Side-chain swaps in a nanobody against an actinomycete thioredoxin family protein

The surface that the nanobody covered on its target, a thioredoxin family protein from Actinomycetes, ran from a helical face, across several strands, to the neighbouring loops. It mixed hydrophobic side chains with acidic and basic ones. All structures and binding effects described here came from computation, and none was measured.

Target sequence, possibly one domain of the protein: MTRQRRQIILLTQADCALCDHAKRVLVRVAADHPLAVEEIGLDTPAGRDLAVRHGVLFAPGVLLDGTPFGYGRLSEKKLRKALTRHAPPRTHE

Starting nanobody (VHH), numbered sequentially along the chain: DVQLQESGGGLVQAGGSLRLSCAASGSISSLFMVGWWRQAPGKEREFVARILLGKYPYLADSVKGRFTISIDSAENTLALQMNRLKPEDTAVYYCFAADGRSYWGQGTQVTVSS

Here is the predicted structure of the unmutated complex.
């Protein structure tokens, strides 16, 4: 199955059980879908900027290719469904 | 859609420098994320560097201190300055953007000879 690598930003904070859950979900999903996962702390300038911009009320926040996916408890089923949708093609030019 | 085109690749000896540029069809500084990935023969595509929200750079550990990523707003280009190049930097370098979707350039070859 050839899929373009999708970009995940995970917004996290310390002592966050839901963040730990999200990381485990992302490890499982990455085994089946090519993902680039970047963790950004909500205590950093970039993390705060993203949280404000995308309305992330509490950790963890998840963005998929720069679009807000959700925050709080990450659903593996919802994420896998989003990743199996037809990605728009576009390296042609 | 965002169209991306790389330039600046070539052959260089170890210890040398190259500067890659990536032109985009839209405003680079307004894109969610722009950056560079590379792929050596027989290997998976590997993260190199990115700029988030036009202002937060981040580089992979393997290139920190040697590579610099920047946006030239006047030319509307993303640049990767590569110094102290090593043979293991040999790869096709891809310009990348994410803004609702992922966009990739066609790649430019960088070859570092020992």
């Amino acid at each position: 199955m050839t899929r373009q690598r999708r970009q995940i930003i995970l917004l996290t904070q310390a002592d966050c059980a839901l963040c730990d859950h999200a990381k485990r979900v992302l490890v499982r999903v990455a085994a089946d879908h090519p993902l680039a996962v970047e963790e950004i702390g909500l205590d950093t300038p970039a993390g705060r900027d993203l949280a404000v911009r995308h309305g992330v009320l509490f950790a963890p926040g998840v963005l998929l290719d720069g679009t807000p996916f959700g925050y709080g408890r990450l659903s593996e089923k919802k994420l896998r469904k989003a990743l199996t949708r037809h990605a728009p093609p576009r390296t042609h030019e | 859609d965002v169209q991306l085109q790389e330039s600046g690749g070539g052959l260089v000896q170890a210890g040398g420098s190259l500067r890659l540029s990536c032109a985009a069809s839209g405003s680079i500084s307004s894109l969610f994320m722009v950056g560079w990935w590379r792929q050596a023969p027989g290997k998976e595509r590997e993260f190199v560097a990115r700029i988030l929200l036009g202002k937060y750079p981040y580089l992979a550990d393997s290139v920190k201190g040697r590579f610099t990523i920047s946006i030239d707003s006047a030319e509307n280009t993303l640049a990767l300055q590569m110094n102290r190049l090593k043979p293991e930097d040999t790869a096709v370098y891809y310009c990348f953007a994410a803004d609702g979707r992922s966009y990739w350039g066609q790649g430019t070859q960088v070859t570092v000879s020992s």

At the start, the binder's CDR1 lay against a hydrophobic patch around target Ile9. CDR2 reached from target Glu38 to the helix carrying Asp49, while CDR3 met target Gln7 and Asp65. Each mutant was made from the best design so far and compared with it.

Mutant 1. A98K, in CDR3, was predicted to bind far more loosely than the starting design. Binder Ala98 had rested against target Gln7 and Asp65, and with lysine the complex could not be modelled reliably. A positive charge might seem a good partner for Asp65, but the long side chain probably lacked room. Ala98 stayed.

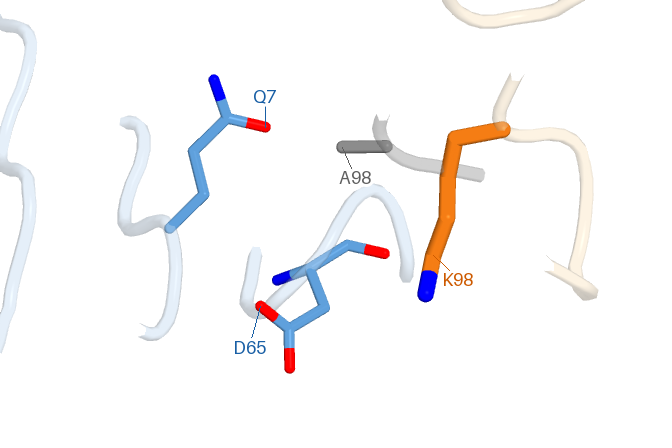
A98K beside target Gln7 and Asp65, with the old side chain in gray, the new one in orange and target residues in blue. Here and below, any dashes link polar atoms that lie close in one sampled model; the text goes by what most predictions agree on, which may be fewer bonds.

Mutant 2. Under A98Y, predicted binding was severely impaired. An aromatic ring in place of the methyl group that touched target Gln7 and Asp65 again left no dependable model. Lysine and tyrosine differ in charge but are both large, which pointed to size as the problem. Alanine was retained.

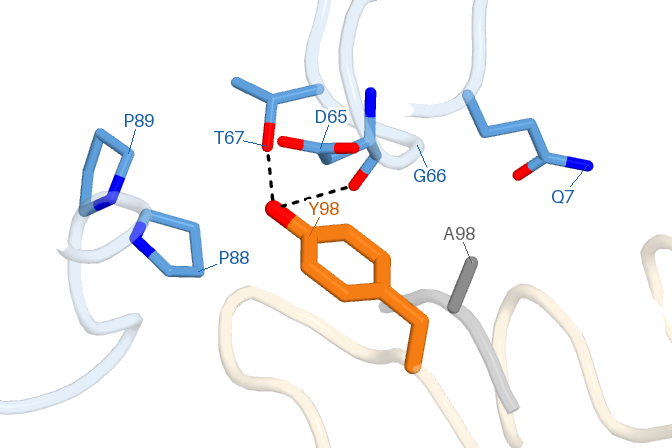
A98Y with target Gln7, Asp65, Gly66 and Thr67.

Mutant 3. Y58R, in CDR2, was a stronger predicted binder than the starting design. Binder Tyr58 had only grazed target Glu38, whereas arginine lay against it and formed a salt bridge, joining binder Arg50 at the same carboxylate. Binder Asp99 also gained a backbone-to-backbone hydrogen bond with target Asp65. The new charge pair was the likeliest source of the gain, and Y58R was carried forward.

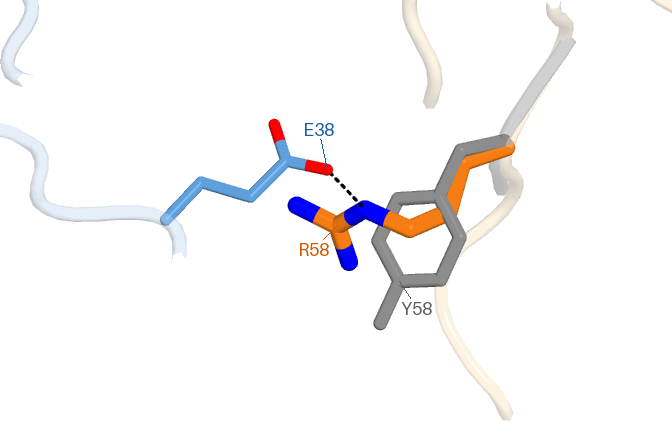
Y58R next to target Glu38.

Mutant 4. R58T was expected to bind more loosely than the best design so far. Short, neutral threonine gave up the salt bridge and scarcely reached target Glu38. The Asp99 backbone bond went too, as did a contact between binder Trp104 and target Gln4. The position seemed to need reach and positive charge, so Arg58 stayed.

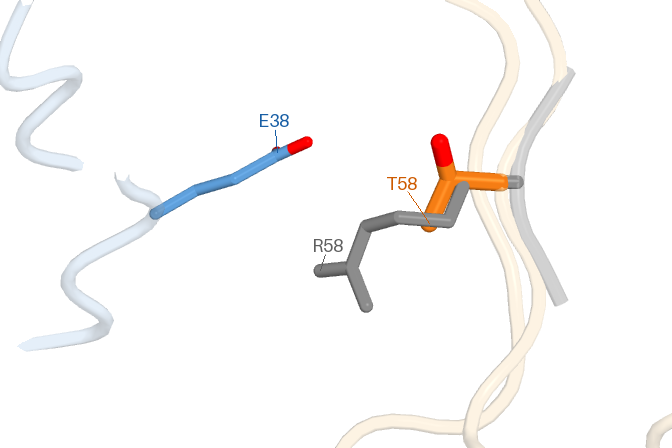
R58T next to target Glu38.

Mutant 5. With L52E, in CDR2, modelled binding was badly impaired. Binder Leu52 had been making only light contact with target Ile40, Ala46 and Leu50, yet glutamate left the binder without a reliable placement. Those neighbours are nonpolar, and a carboxylate among them would probably lose water without finding a partner. Leucine was kept.

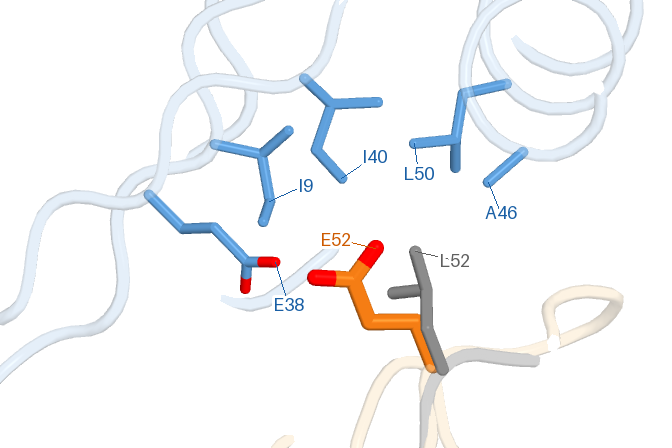
L52E laid onto the earlier design's pose, near target Ile40, Ala46 and Leu50.

Mutant 6. L53Y, also in CDR2, bound more strongly in the prediction than the best design so far. Binder Leu53 had leaned on Asp49, Leu50 and Arg53 of the target helix. Tyrosine kept the Leu50 and Arg53 contacts and added a hydrogen bond to target His54, which plausibly anchored the ring. In CDR1, binder Met33 gained contact with target Gln7, while Phe32 lost touch with target Leu50. L53Y joined Y58R.

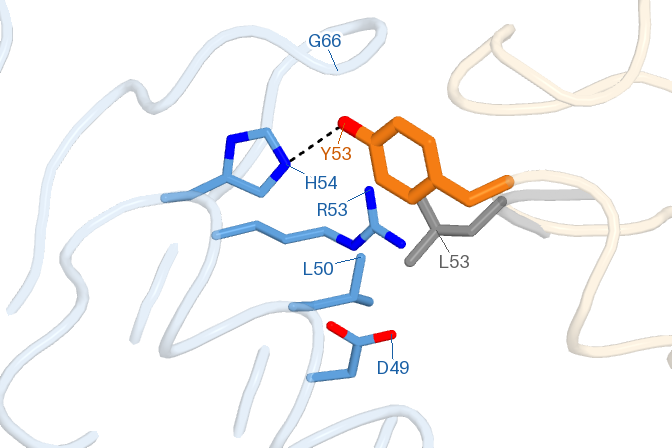
L53Y against target Asp49, Leu50, Arg53 and His54.

Mutant 7. L52I was predicted to be on par with the best design so far. Where binder Leu52 had brushed target Ile40 and Leu50, isoleucine settled more firmly against Leu50. Together with the glutamate result, this suggested that nonpolar character mattered more here than exact shape. With no clear gain, Leu52 remained.

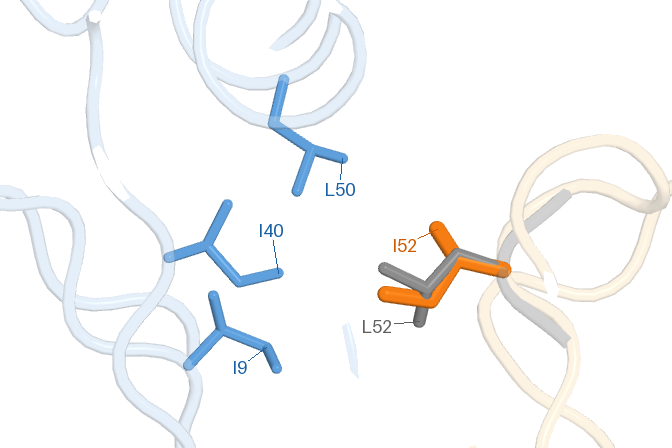
L52I among target Ile9, Ile40 and Leu50.

Mutant 8. Under Y53F, computed binding fell sharply. Phenylalanine kept the ring that had lain on target Leu50 and Arg53 but lacked the hydroxyl for bonding to His54, and no trustworthy pose emerged. This implicated the hydroxyl, although the contacts did not explain why its loss unsettled the whole complex. Binder Tyr53 was retained.

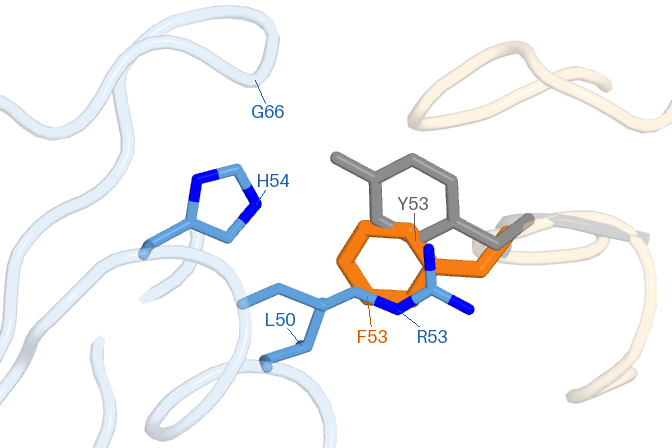
Y53F laid onto the earlier design's pose, with target Leu50, Arg53 and His54.

Mutant 9. R58Y, a return to the starting residue, was a weaker predicted binder than the best design so far. The salt bridge disappeared, and tyrosine again made only glancing contact with target Glu38. Binder Ser102 picked up a hydrogen bond to target Gln4, involving the backbone, which apparently did not compensate. Bulk seemed no substitute for charge, and Arg58 stayed.

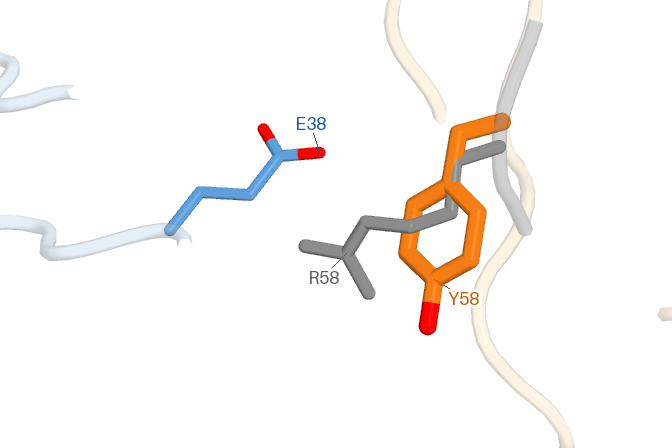
R58Y next to target Glu38.

Mutant 10. S102Q, in CDR3, was expected to bind more tightly than the best design so far. By this stage binder Ser102 was only just reaching target Arg5 and Asp65. Glutamine hydrogen-bonded to the Arg5 backbone and to Asp65, and also lay against Asp65. Its longer side chain, with an amide that both donates and accepts hydrogen bonds, appeared well suited to spanning the two loops. S102Q was added to L53Y+Y58R.

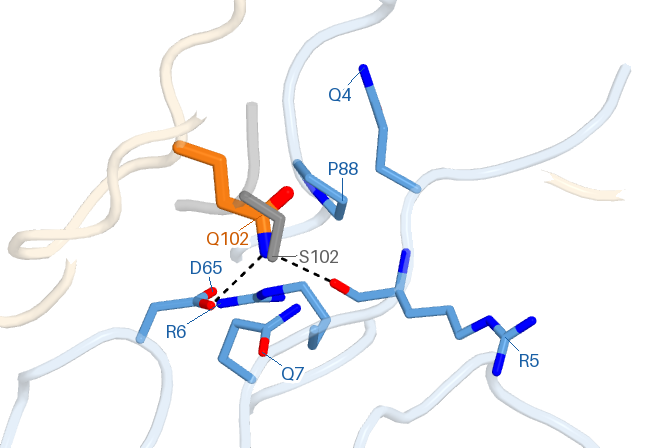
S102Q with target Arg5, Gln7 and Asp65.

Mutant 11. With R58E, predicted binding was greatly impaired. The salt bridge to target Glu38 was lost, glutamate found no lasting partner, and the binder shifted on the target. Binder Met33 left target Gln7, and binder Lys55 lost its salt bridge to target Asp49. Repulsion from Glu38 would explain why reversing the charge cost more than removing it. Arginine was kept.

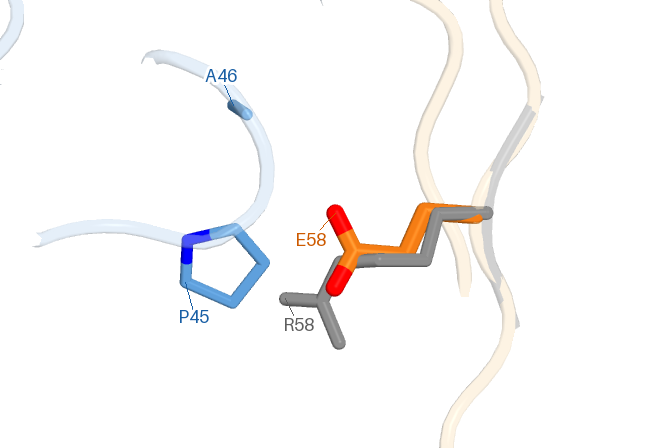
R58E with the old binder laid onto the new pose, near target Pro45 and Ala46.

Mutant 12. Q102D was a much weaker predicted binder than the best design so far. Aspartate still hydrogen-bonded to the target Arg5 backbone but lost glutamine's hold on Asp65, while binder Ala98 gained contact with target Gln7. Shorter, negatively charged and unable to donate a side-chain hydrogen bond, aspartate was probably a poor neighbour for another carboxylate. Gln102 stayed.

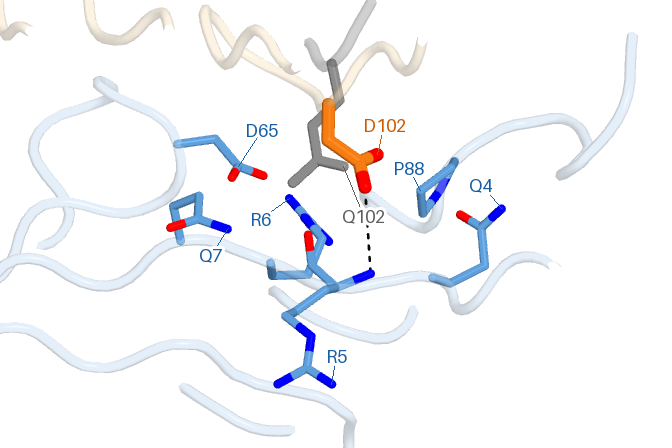
Q102D with target Arg5, Gln7 and Asp65.

Mutant 13. K55R, in CDR2, was computed to bind about as well as the best design so far. Either residue formed a salt bridge with target Asp49, and either sat close to the like charge of target Arg53. The swap seemed to leave that balance of attraction and repulsion unchanged, and Lys55 remained.

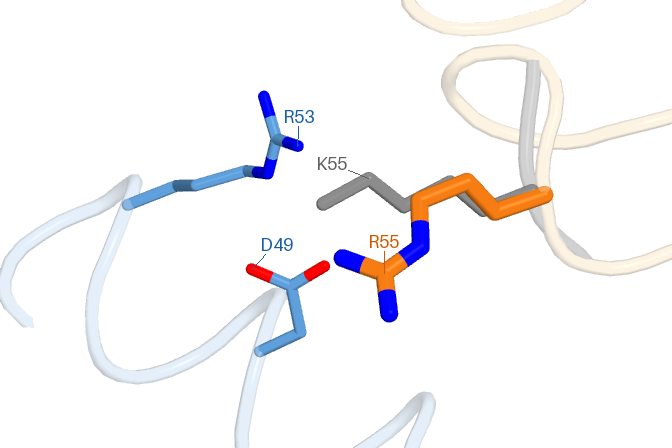
K55R beside target Asp49 and Arg53.

Mutant 14. Under Y53L, which restored the starting residue, modelled binding was heavily impaired. Leucine again touched target Asp49, Leu50 and Arg53 but could not hydrogen-bond to His54, and binder Phe32 lost contact with target Asp65. As with phenylalanine, a hydrophobic side chain alone appeared insufficient. Binder Tyr53 was kept.

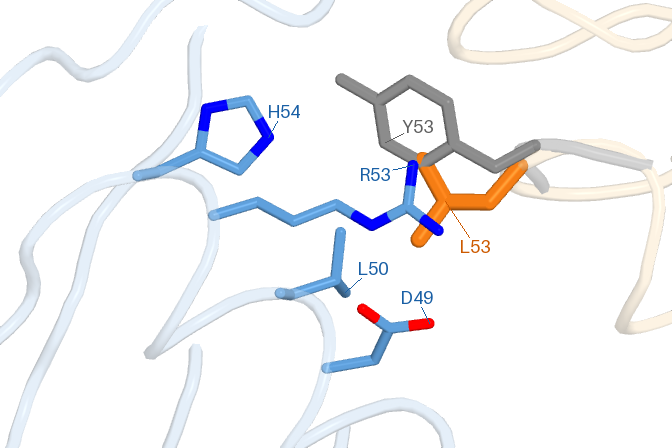
Y53L against target Asp49, Leu50, Arg53 and His54.

Mutant 15. Y56K, in CDR2, was predicted to bind far more loosely than the best design so far. Binder Tyr56 had covered target Pro45, Ala46 and Asp49 and hydrogen-bonded to Asp49. With lysine, the binder could not be placed with confidence. A flexible, charged chain could in principle pair with Asp49, but probably could not replace a flat ring against the helix. Tyr56 stayed.

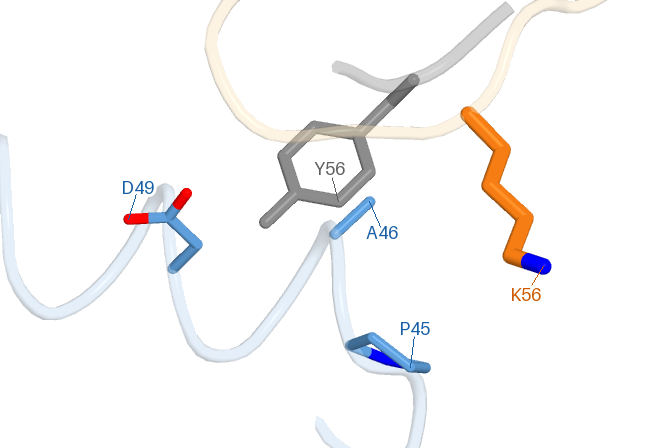
Y56K laid onto the earlier design's pose, with target Pro45, Ala46 and Asp49.

Mutant 16. A98K, now made on L53Y+Y58R+S102Q, again impaired predicted binding severely. This time a pose was obtained: where alanine had touched target Asp65, lysine lay against Gln7 and hydrogen-bonded to the Arg5 backbone, with no salt bridge to Asp65. Binder Phe96 lost contact with target Gln7, and Gln102 no longer nestled against Asp65. The large side chain seemed to crowd out its neighbours, so Ala98 was retained.

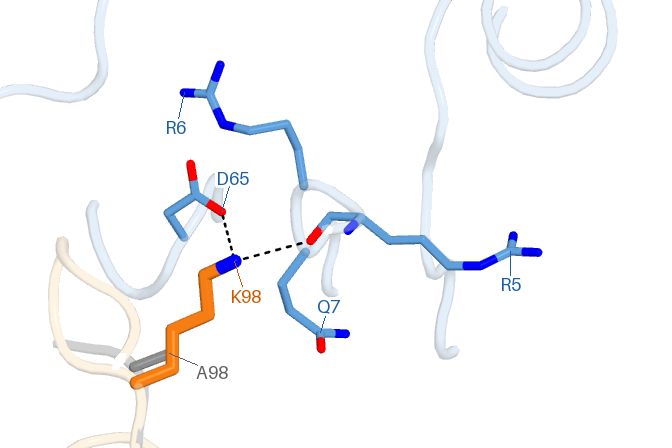
A98K with target Arg5, Gln7 and Asp65.

Mutant 17. F32N, in CDR1, was a weaker predicted binder than the best design so far. Binder Phe32 had spread across target Ile9, Leu63, Asp65 and Gly66, whereas asparagine touched only Gly66 and hydrogen-bonded to its backbone. Binder Met33 and Leu52 gained contact with target Ile9, and Trp37 lost contact with target Arg5. The polar bond apparently did not repay the lost hydrophobic cover, and Phe32 stayed.

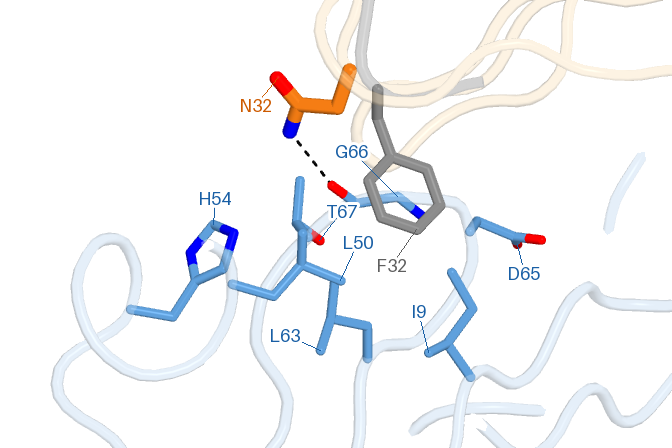
F32N with target Ile9, Leu63, Asp65 and Gly66.

Mutant 18. Y56M was expected to bind much more loosely than the best design so far. Methionine touched target Ala46 and Leu50 but gave up tyrosine's contact with Pro45 and its whole hold on Asp49, including the hydrogen bond. Since neither lysine nor methionine served, the position seemed to favor a ring with a polar tip, though these swaps did not separate the two features. Tyr56 was kept.

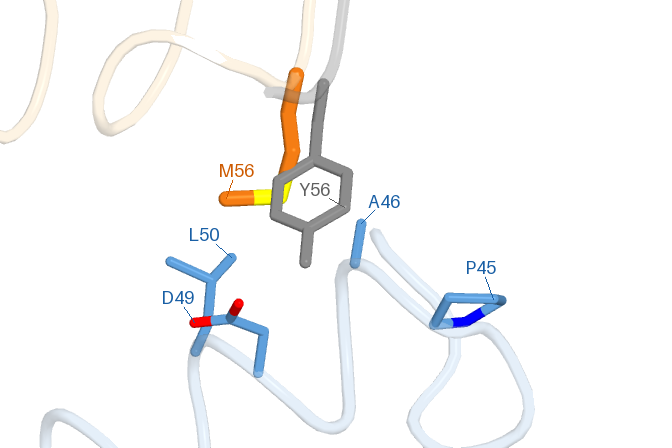
Y56M against target Pro45, Ala46, Asp49 and Leu50.

The best design overall was L53Y+Y58R+S102Q. It was predicted to bind far better than the starting nanobody, with a confidently modelled interface.

Final sequence: DVQLQESGGGLVQAGGSLRLSCAASGSISSLFMVGWWRQAPGKEREFVARILYGKYPRLADSVKGRFTISIDSAENTLALQMNRLKPEDTAVYYCFAADGRQYWGQGTQVTVSS

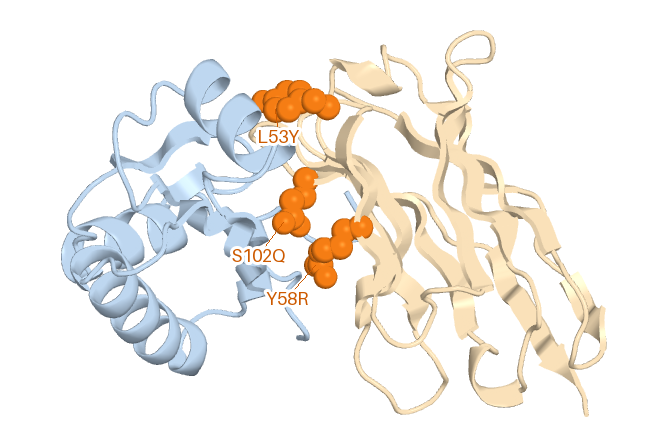
The final complex, with the target in pale blue, the binder in pale orange and the side chains that differ from the start as orange spheres.

Against this target, the predictions favored a binder that gave each acidic residue a suitable partner. Target Glu38 was best met by arginine at binder position 58, alongside Arg50, and Asp49 by lysine or arginine at 55. Target Asp65 suited neutral glutamine at 102, backed by a backbone bond from binder Gly100. Along the target helix, the models preferred tyrosine at binder positions 53 and 56, each combining close contact with a hydrogen bond, to His54 and Asp49 respectively. They also favored phenylalanine at 32 over target Ile9 and Leu63, leucine or isoleucine at 52, and a small residue such as alanine at 98. The swaps they disfavored put an acid at 52, 58 or 102, added bulk at 98, removed the charge at 58, gave up either tyrosine, or traded the ring at 32 for a small polar side chain.